The target is a YlxR family protein from Actinomycetaceae.

Target sequence: MVRTCVGCSRRALRADLIRVVVSKDGVCTVDPTSAQPGRGAWIHPDPTCIETARKRRAFQRALSCEDDIDAHMWDQLGQVASSRAHSALVE

Starting binder sequence: PPNLSMSPEEIREMLRGIFGLRGKLPAEEIKQRIKEALLKILKQDDSEKVKKIVAMAYASLMNLIDDGAPESDLIKVVDNMVSDLWQ

A model of the two together, with the target as the first chain:
């Protein structure tokens, strides 16, 4: 199962990406287990992809999130990305 | 400052040596050598700070190699990693 990363626009296996979902209230949140219902967008656990998505408002465009994504979402995305990258390195 | 026996320059030279083999070895071999080099760092210092910095550099290097990025982009990632480690 492949998805397109909203940061770099390249396709990757879903297992290699982090899912972000939008709630009915328009709030974007990280979905680390990919188990939450609803529309999602996908991003590499890579600081370049994350910074590009932040600068280009990729989640707002993909999910119609509120204009200002909470700093907590970006912090959580960074934490999940770091954990995923470490797991990929040590496996 | 990290608890490493390697200097910043030794880390840069180790990784630049691997980058210089691009085009001479398959990309998967280059990736494996980068992985092994970064694991040498983690074997010496596995603090949360070092783990995060090294892991994020690894993720960036893997993506850049997949994108066919020039060696100069790989070098920038290593320089940033080293700067962050010794900050």
């Amino acid at each position: 199962m492949v998805r397109t990363c909203v940061g770099c626009s390249r396709r990757a296996l879903r297992a290699d990406l982090i899912r972000v979902v939008v709630s009915k209230d328009g709030v974007c949140t990280v979905d680390p287990t990919s188990a939450q219902p609803g529309r999602g967008a996908w991003i590499h656990p890579d600081p370049t992809c994350i910074e590009t998505a932040r600068k280009r408002r990729a989640f707002q465009r993909a999910l119609s999130c509120e204009d200002d994504i909470d700093a907590h979402m970006w912090d959580q995305l960074g934490q999940v990305a770091s954990s995923r990258a470490h797991s990929a390195l040590v496996e | 400052p990290p608890n490493l026996s390697m200097s910043p320059e030794e880390i840069r030279e180790m990784l630049r040596g691997i980058f210089g083999l691009r085009g001479k070895l398959p990309a998967e071999e280059i990736k494996q050598r980068i992985k092994e080099a970064l694991l040498k760092i983690l074997k010496q210092d596995d603090s949360e700070k070092v783990k995060k910095i090294v892991a994020m550099a690894y993720a960036s290097l893997m993506n850049l190699i997949d994108d066919g990025a020039p060696e100069s982009d790989l070098i920038k990632v290593v320089d940033n990693m080293v700067s962050d480690l010794w900050q």

All structures and outcomes described here are computed predictions, and none has been measured experimentally.

The first candidate, p.Asp66Glu/p.Asp67Leu, ranks about level with the starting binder, which remains the parent sequence. Binder Leu67 still lies against target Arg10 but cannot form the aspartate's salt bridge, and Glu66 loses a marginal contact with that arginine. The charge pair seems replaceable by nonpolar contact.

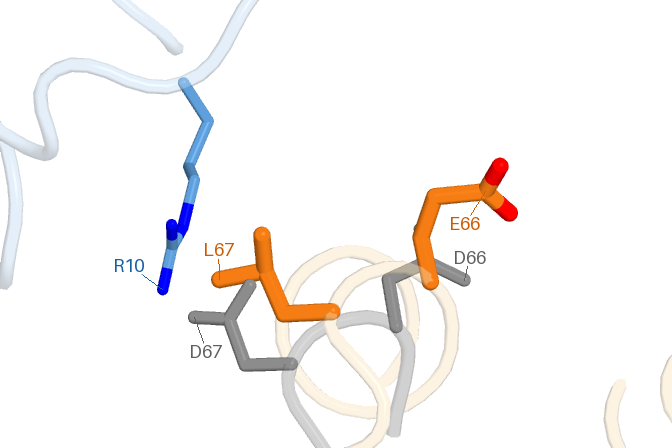
Binder p.Asp66Glu/p.Asp67Leu beside target Arg10, with old side chains gray, new ones orange and target residues blue. Throughout, dashed lines are the polar contacts of just the one model drawn; the text follows the consensus of the predictions, so the two can differ.

With p.Ala55Ile/p.Ser60Asn, predicted affinity decreases sharply, and the binder cannot be placed reliably. In the parent sequence, Ala55 fits against target Ala85 and His86, while Ser60 hydrogen-bonds to target Asp46. Both replacements are larger, so either could crowd the interface.

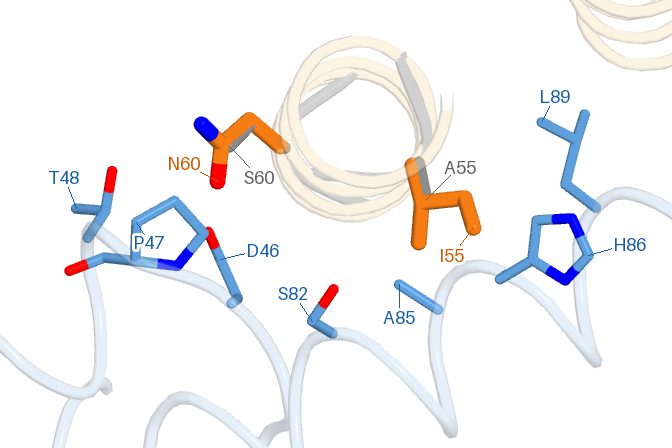
Binder p.Ala55Ile/p.Ser60Asn overlaid on the earlier pose, near target Asp46, Ala85 and His86.

The change p.Asp67Tyr is predicted to strengthen binding and enters the parent sequence. Tyrosine gives up the salt bridge but stays against target Arg10, adds packing with target His44, and hydrogen-bonds to both His44 and the backbone of target Arg11. A ring tipped with a hydroxyl apparently links groups that aspartate cannot reach.

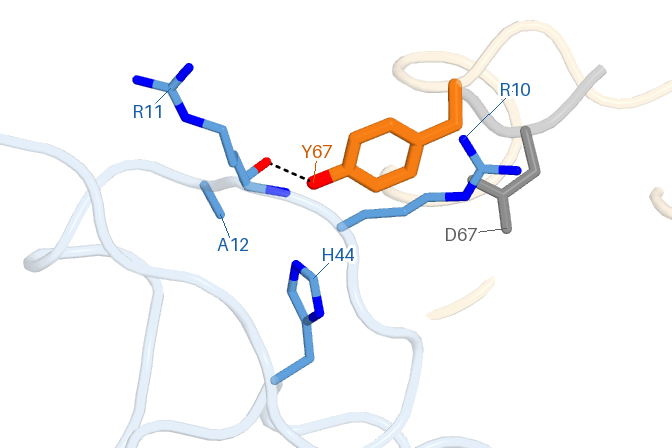
Binder p.Asp67Tyr with target Arg10, Arg11, Ala12 and His44.

Predicted affinity is essentially unchanged by p.Val77Ile, which is not kept. Neither side chain, on binder helix 4, makes a lasting contact with the target.

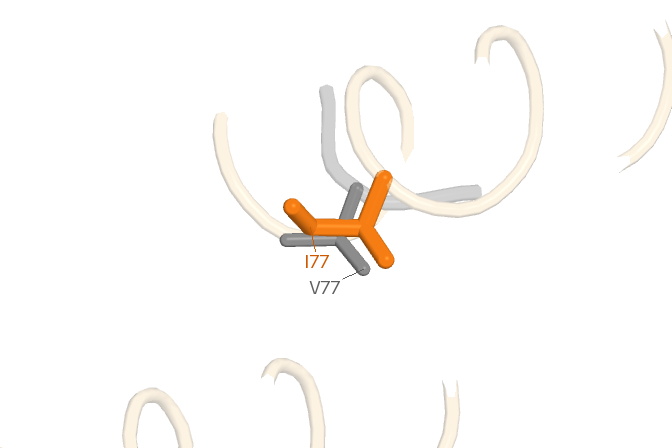
Binder p.Val77Ile, with no target residue near enough to draw.

The pair p.Lys52Asp/p.Tyr67Asp ranks far lower and yields no dependable binding mode. It removes the tyrosine that engages target Arg10, Arg11 and His44, and reverses the charge of a lysine that grazes target Ser82. Since the starting binder docks with Asp67, Asp52 probably adds to the damage.

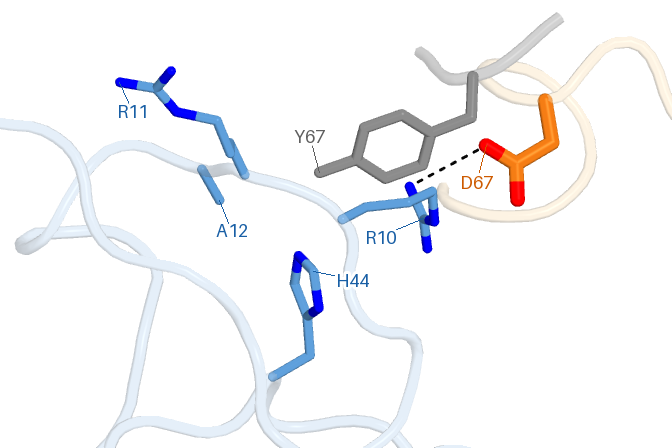
Binder p.Tyr67Asp with target Arg10, Arg11, Ala12 and His44.

Next, p.Lys52Leu/p.Tyr58Trp is predicted to weaken binding. Binder Tyr58 rests on target Ala88 and Leu89, whereas tryptophan keeps only Leu89. Leu52 skims target Ser82 just as lysine does, so a poorer fit of the larger ring is the likelier cause, though it is not isolated.

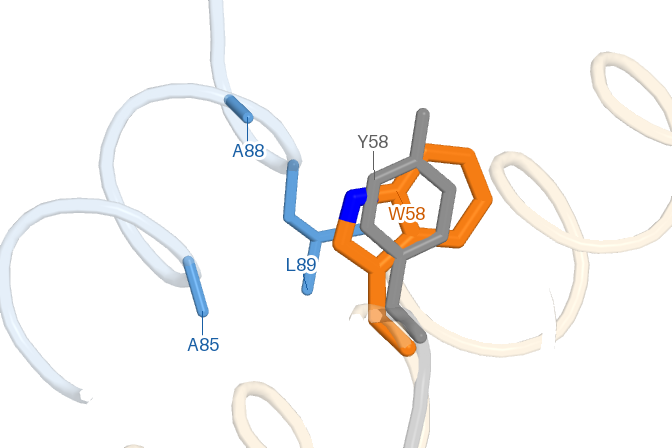
Binder p.Tyr58Trp with target Ala85, Ala88 and Leu89.

The ranking hardly moves with p.Ala59Val/p.Val77Ala, and the parent sequence stands. Binder Val59 presses on target Pro45, Asp46 and Ala85, where alanine only brushes Pro45 and Ala85, and position 77 stays out of contact. However, binder Tyr67 loses its hydrogen bonds and its packing with target His44, so gain and loss may cancel.

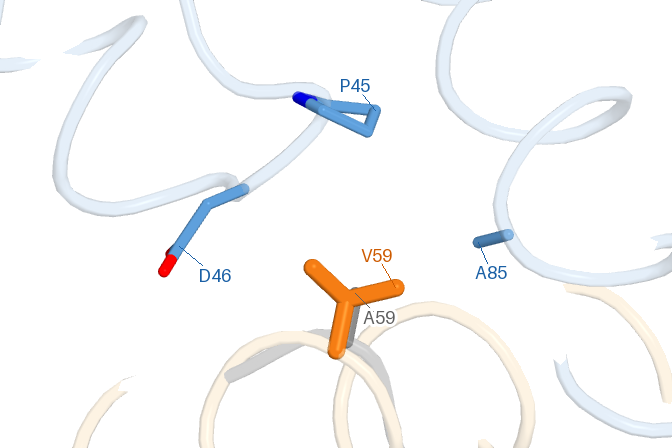
Binder p.Ala59Val with target Pro45, Asp46 and Ala85.

The change p.Asn63Thr is predicted to destabilize the complex. Threonine preserves the hydrogen bond to target Asp46 but not asparagine's packing against target His44. The hydrogen bonds from binder Ser60 to Asp46 and from binder Tyr67 to His44 also disappear, suggesting that Asn63 helps align its neighbours along helix 3.

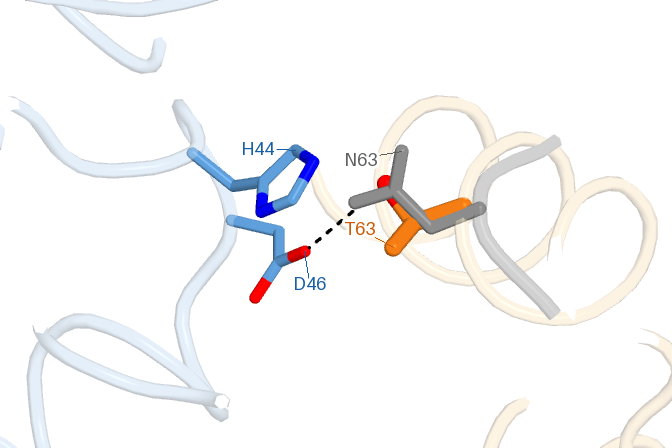
Binder p.Asn63Thr with target His44 and Asp46.

Predicted affinity decreases steeply with p.Tyr58Arg, and no trustworthy pose emerges. Target Ala88 and Leu89 offer a nonpolar surface, which presumably suits an aromatic ring much better than a flexible, charged side chain.

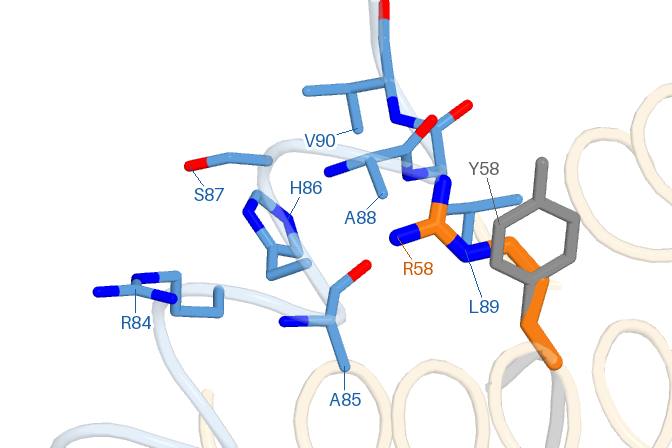
Binder p.Tyr58Arg overlaid on the earlier pose, along target Arg84 through Val90.

The candidate p.Lys51Gly/p.Met56Gly ranks far higher and becomes the parent sequence. Binder Lys51 leans on target His86, and Met56 on target Asp46, Pro47, Ala81 and Ser82; the glycines retain only faint contact with His86 and Pro47, respectively. Meanwhile, binder Ala59 now packs against Asp46. Glycine usually costs helix stability, but removing bulk here may let helix 3 seat better. Neither change can be credited alone.

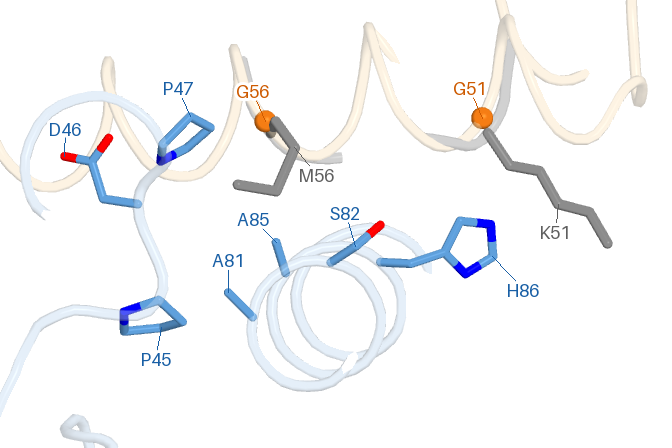
Binder p.Lys51Gly/p.Met56Gly with target Asp46, Pro47, Ala81, Ser82 and His86.

With p.Ser83Ala, predicted affinity holds steady, and the change is set aside. This helix 4 position has no persistent target contact with or without its hydroxyl.

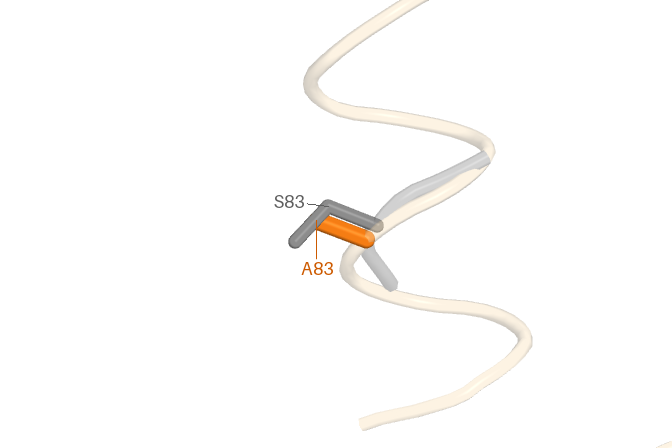
Binder p.Ser83Ala, with no target residue within drawing range.

The change p.Tyr58Val is predicted to destabilize the complex severely, leaving the binder's placement uncertain. Valine is nonpolar, but probably too short to cover target Ala88 and Leu89 as the ring does. Hydrophobicity alone appears insufficient here.

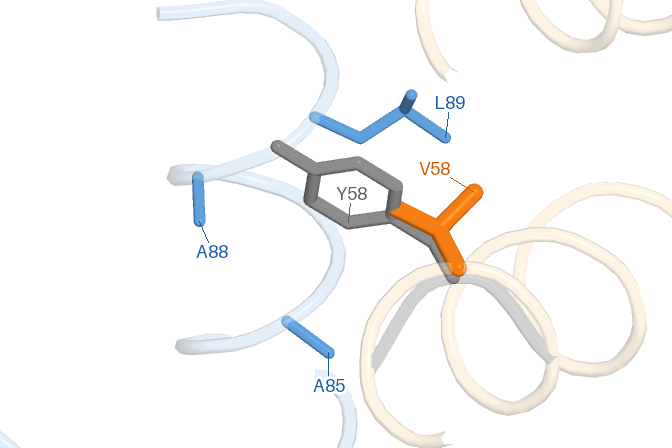
Binder p.Tyr58Val overlaid on the earlier pose, near target Ala85, Ala88 and Leu89.

On binder helix 2, p.Leu38Phe/p.Leu42Ile ranks lower. Phe38 makes fuller contact with target Leu89 than the leucine it replaces, and Ile42 maintains packing on that same residue. These contacts do not explain the decline.

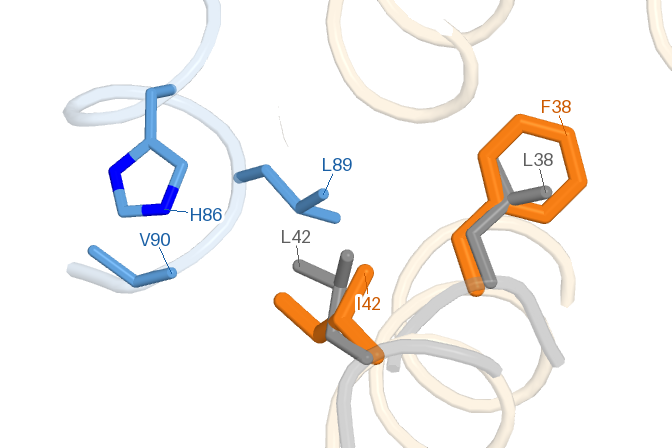
Binder p.Leu38Phe/p.Leu42Ile with target His86, Leu89 and Val90.

Predicted affinity increases with p.Pro1Ser/p.Val77Ile, and both changes pass into the parent sequence. Binder residue 1 has no stable target contact either way, while Ile77 now just reaches target Thr48. That touch may help, but p.Val77Ile alone is neutral in the earlier background, so the gain could depend on the glycines now present or on Ser1.

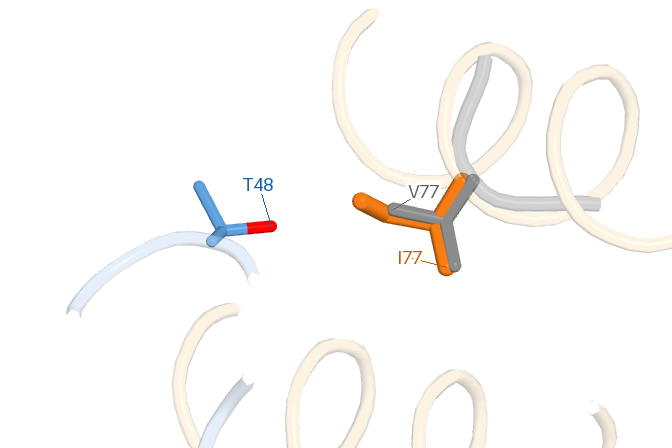
Binder p.Val77Ile beside target Thr48.

The combination p.Lys52Asp/p.Gly56Asp is predicted to weaken binding greatly, with no convincing docked structure. Binder Lys52 and Gly56 lightly touch target Ser82 and Pro47, respectively. Asp56 would restore bulk and bring negative charge near target Asp46, although Asp52, present in an earlier unplaced candidate too, may also be responsible.

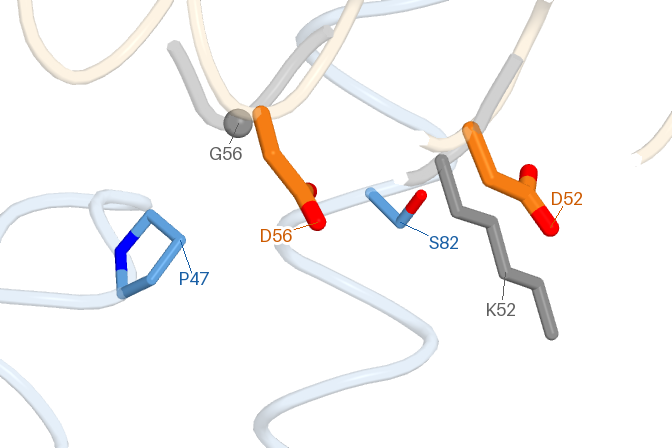
Binder p.Lys52Asp/p.Gly56Asp with target Pro47 and Ser82.

With p.Ile77Glu, predicted affinity decreases. Glutamate grazes target Thr48 much as isoleucine does, but binder Ser60 loses the hydrogen bond it makes to Thr48 in the parent sequence. A carboxylate at this edge may disturb the neighbouring polar contacts.

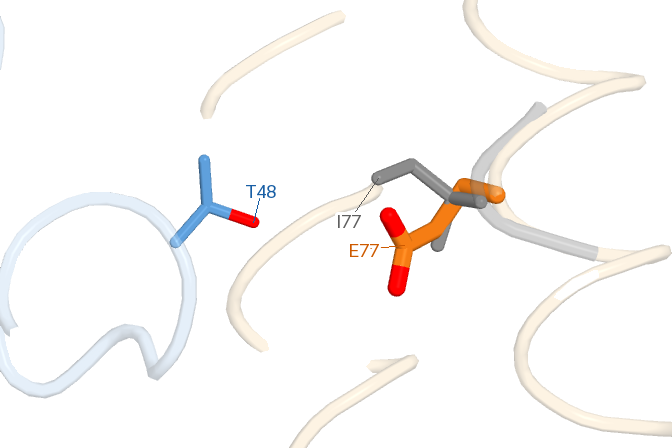
Binder p.Ile77Glu beside target Thr48.

The candidate p.Lys35His/p.Tyr58Met ranks much lower and cannot be docked with confidence. Binder Lys35 runs alongside target Leu89 and hydrogen-bonds to the backbone of target Glu91, a reach histidine may lack. Methionine removes the ring covering target Ala88 and Leu89. Given the other results at position 58, that alone could account for the loss.

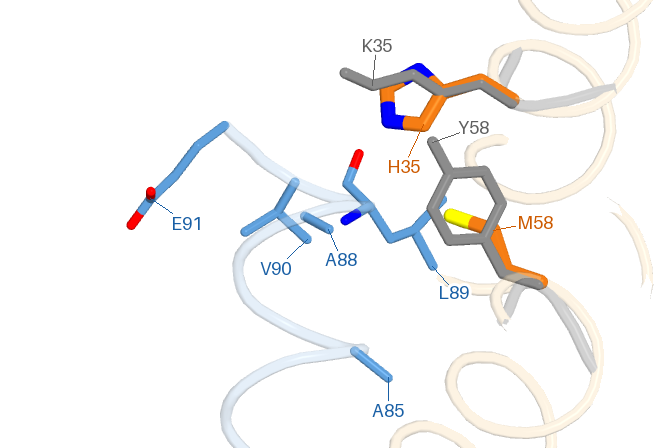
Binder p.Lys35His/p.Tyr58Met overlaid on the earlier pose, near target Ala88, Leu89 and Glu91.

Together, p.Ala55Gln/p.Asn63Tyr are predicted to destabilize the complex substantially, and the binder adopts a different pose. Gln55 meets target Leu89 instead of Ala85 and His86. Tyr63 leaves target His44 and Asp46 for target Pro32, Gln79, Val80 and Ser83, with a hydrogen bond to Gln76. The original arrangement probably cannot accommodate one or both larger side chains.

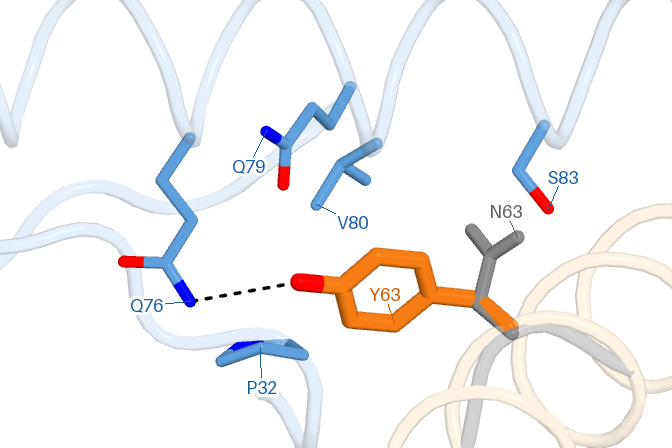
Binder p.Asn63Tyr, with the old binder overlaid on the new pose, near target Pro32, Gln76, Gln79, Val80 and Ser83.

Predicted affinity decreases sharply with p.Arg12Lys/p.Tyr67Asp. Binder position 12 makes no sustained target contact in either form. Asp67 recovers the salt bridge with target Arg10 but forfeits tyrosine's contacts with target His44 and the Arg11 backbone, which is the likely source of the loss.

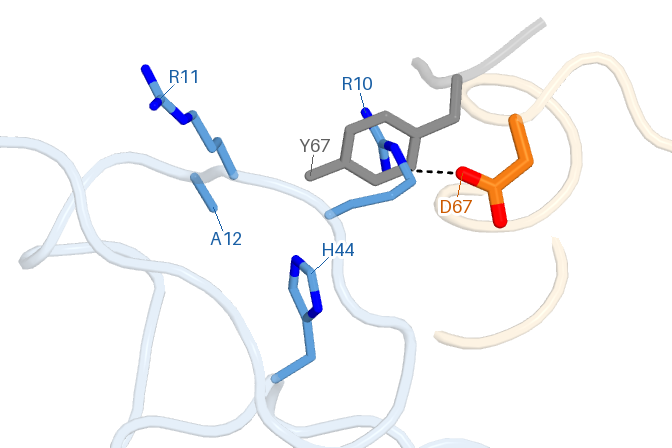
Binder p.Tyr67Asp near target Arg10, Arg11, Ala12 and His44.

The best design overall carries p.Pro1Ser/p.Lys51Gly/p.Met56Gly/p.Asp67Tyr/p.Val77Ile. It ranks far higher than the starting binder, and its interface is predicted with confidence.

Final binder sequence: SPNLSMSPEEIREMLRGIFGLRGKLPAEEIKQRIKEALLKILKQDDSEKVGKIVAGAYASLMNLIDYGAPESDLIKIVDNMVSDLWQ

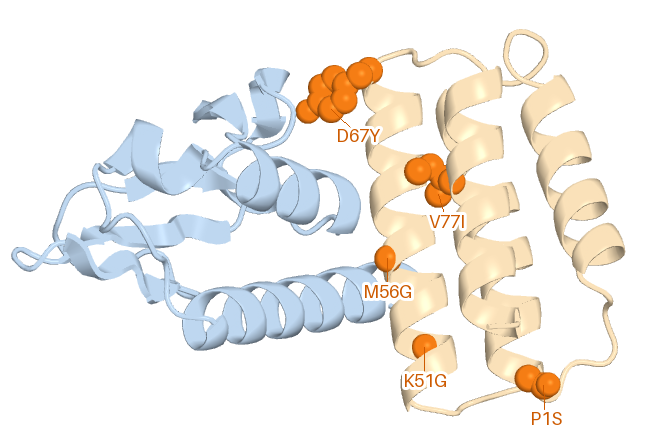
The whole final complex, with the target pale blue, the binder pale orange and side chains that differ from the start as orange spheres.

The predictions favor a binder whose helix 3 spans two target patches. At the nonpolar patch, binder Tyr58 covers target Ala88 and Leu89, while Lys35, Leu39 and Leu42 from helix 2 gather around Leu89 and the lysine bonds to the target's Glu91 backbone. At the polar patch, binder Ser60 and Asn63 offer compact hydrogen-bonding groups to target Asp46, with Ser60 also reaching Thr48. Binder Tyr67 supplies a ring and hydroxyl for target Arg10, Arg11 and His44, which is preferred to a simple salt bridge.

Between the patches, the predictions favor small binder residues: glycines at 51 and 56, tested as a pair, and alanine at 55, with alanine or valine tolerated at 59. At the rim, position 77 does better nonpolar than acidic. They argue against replacing Tyr58 or shortening Asn63 and, less certainly because the changes come in pairs, against enlarging positions 55, 60 or 63 and placing aspartate at 52 or 56.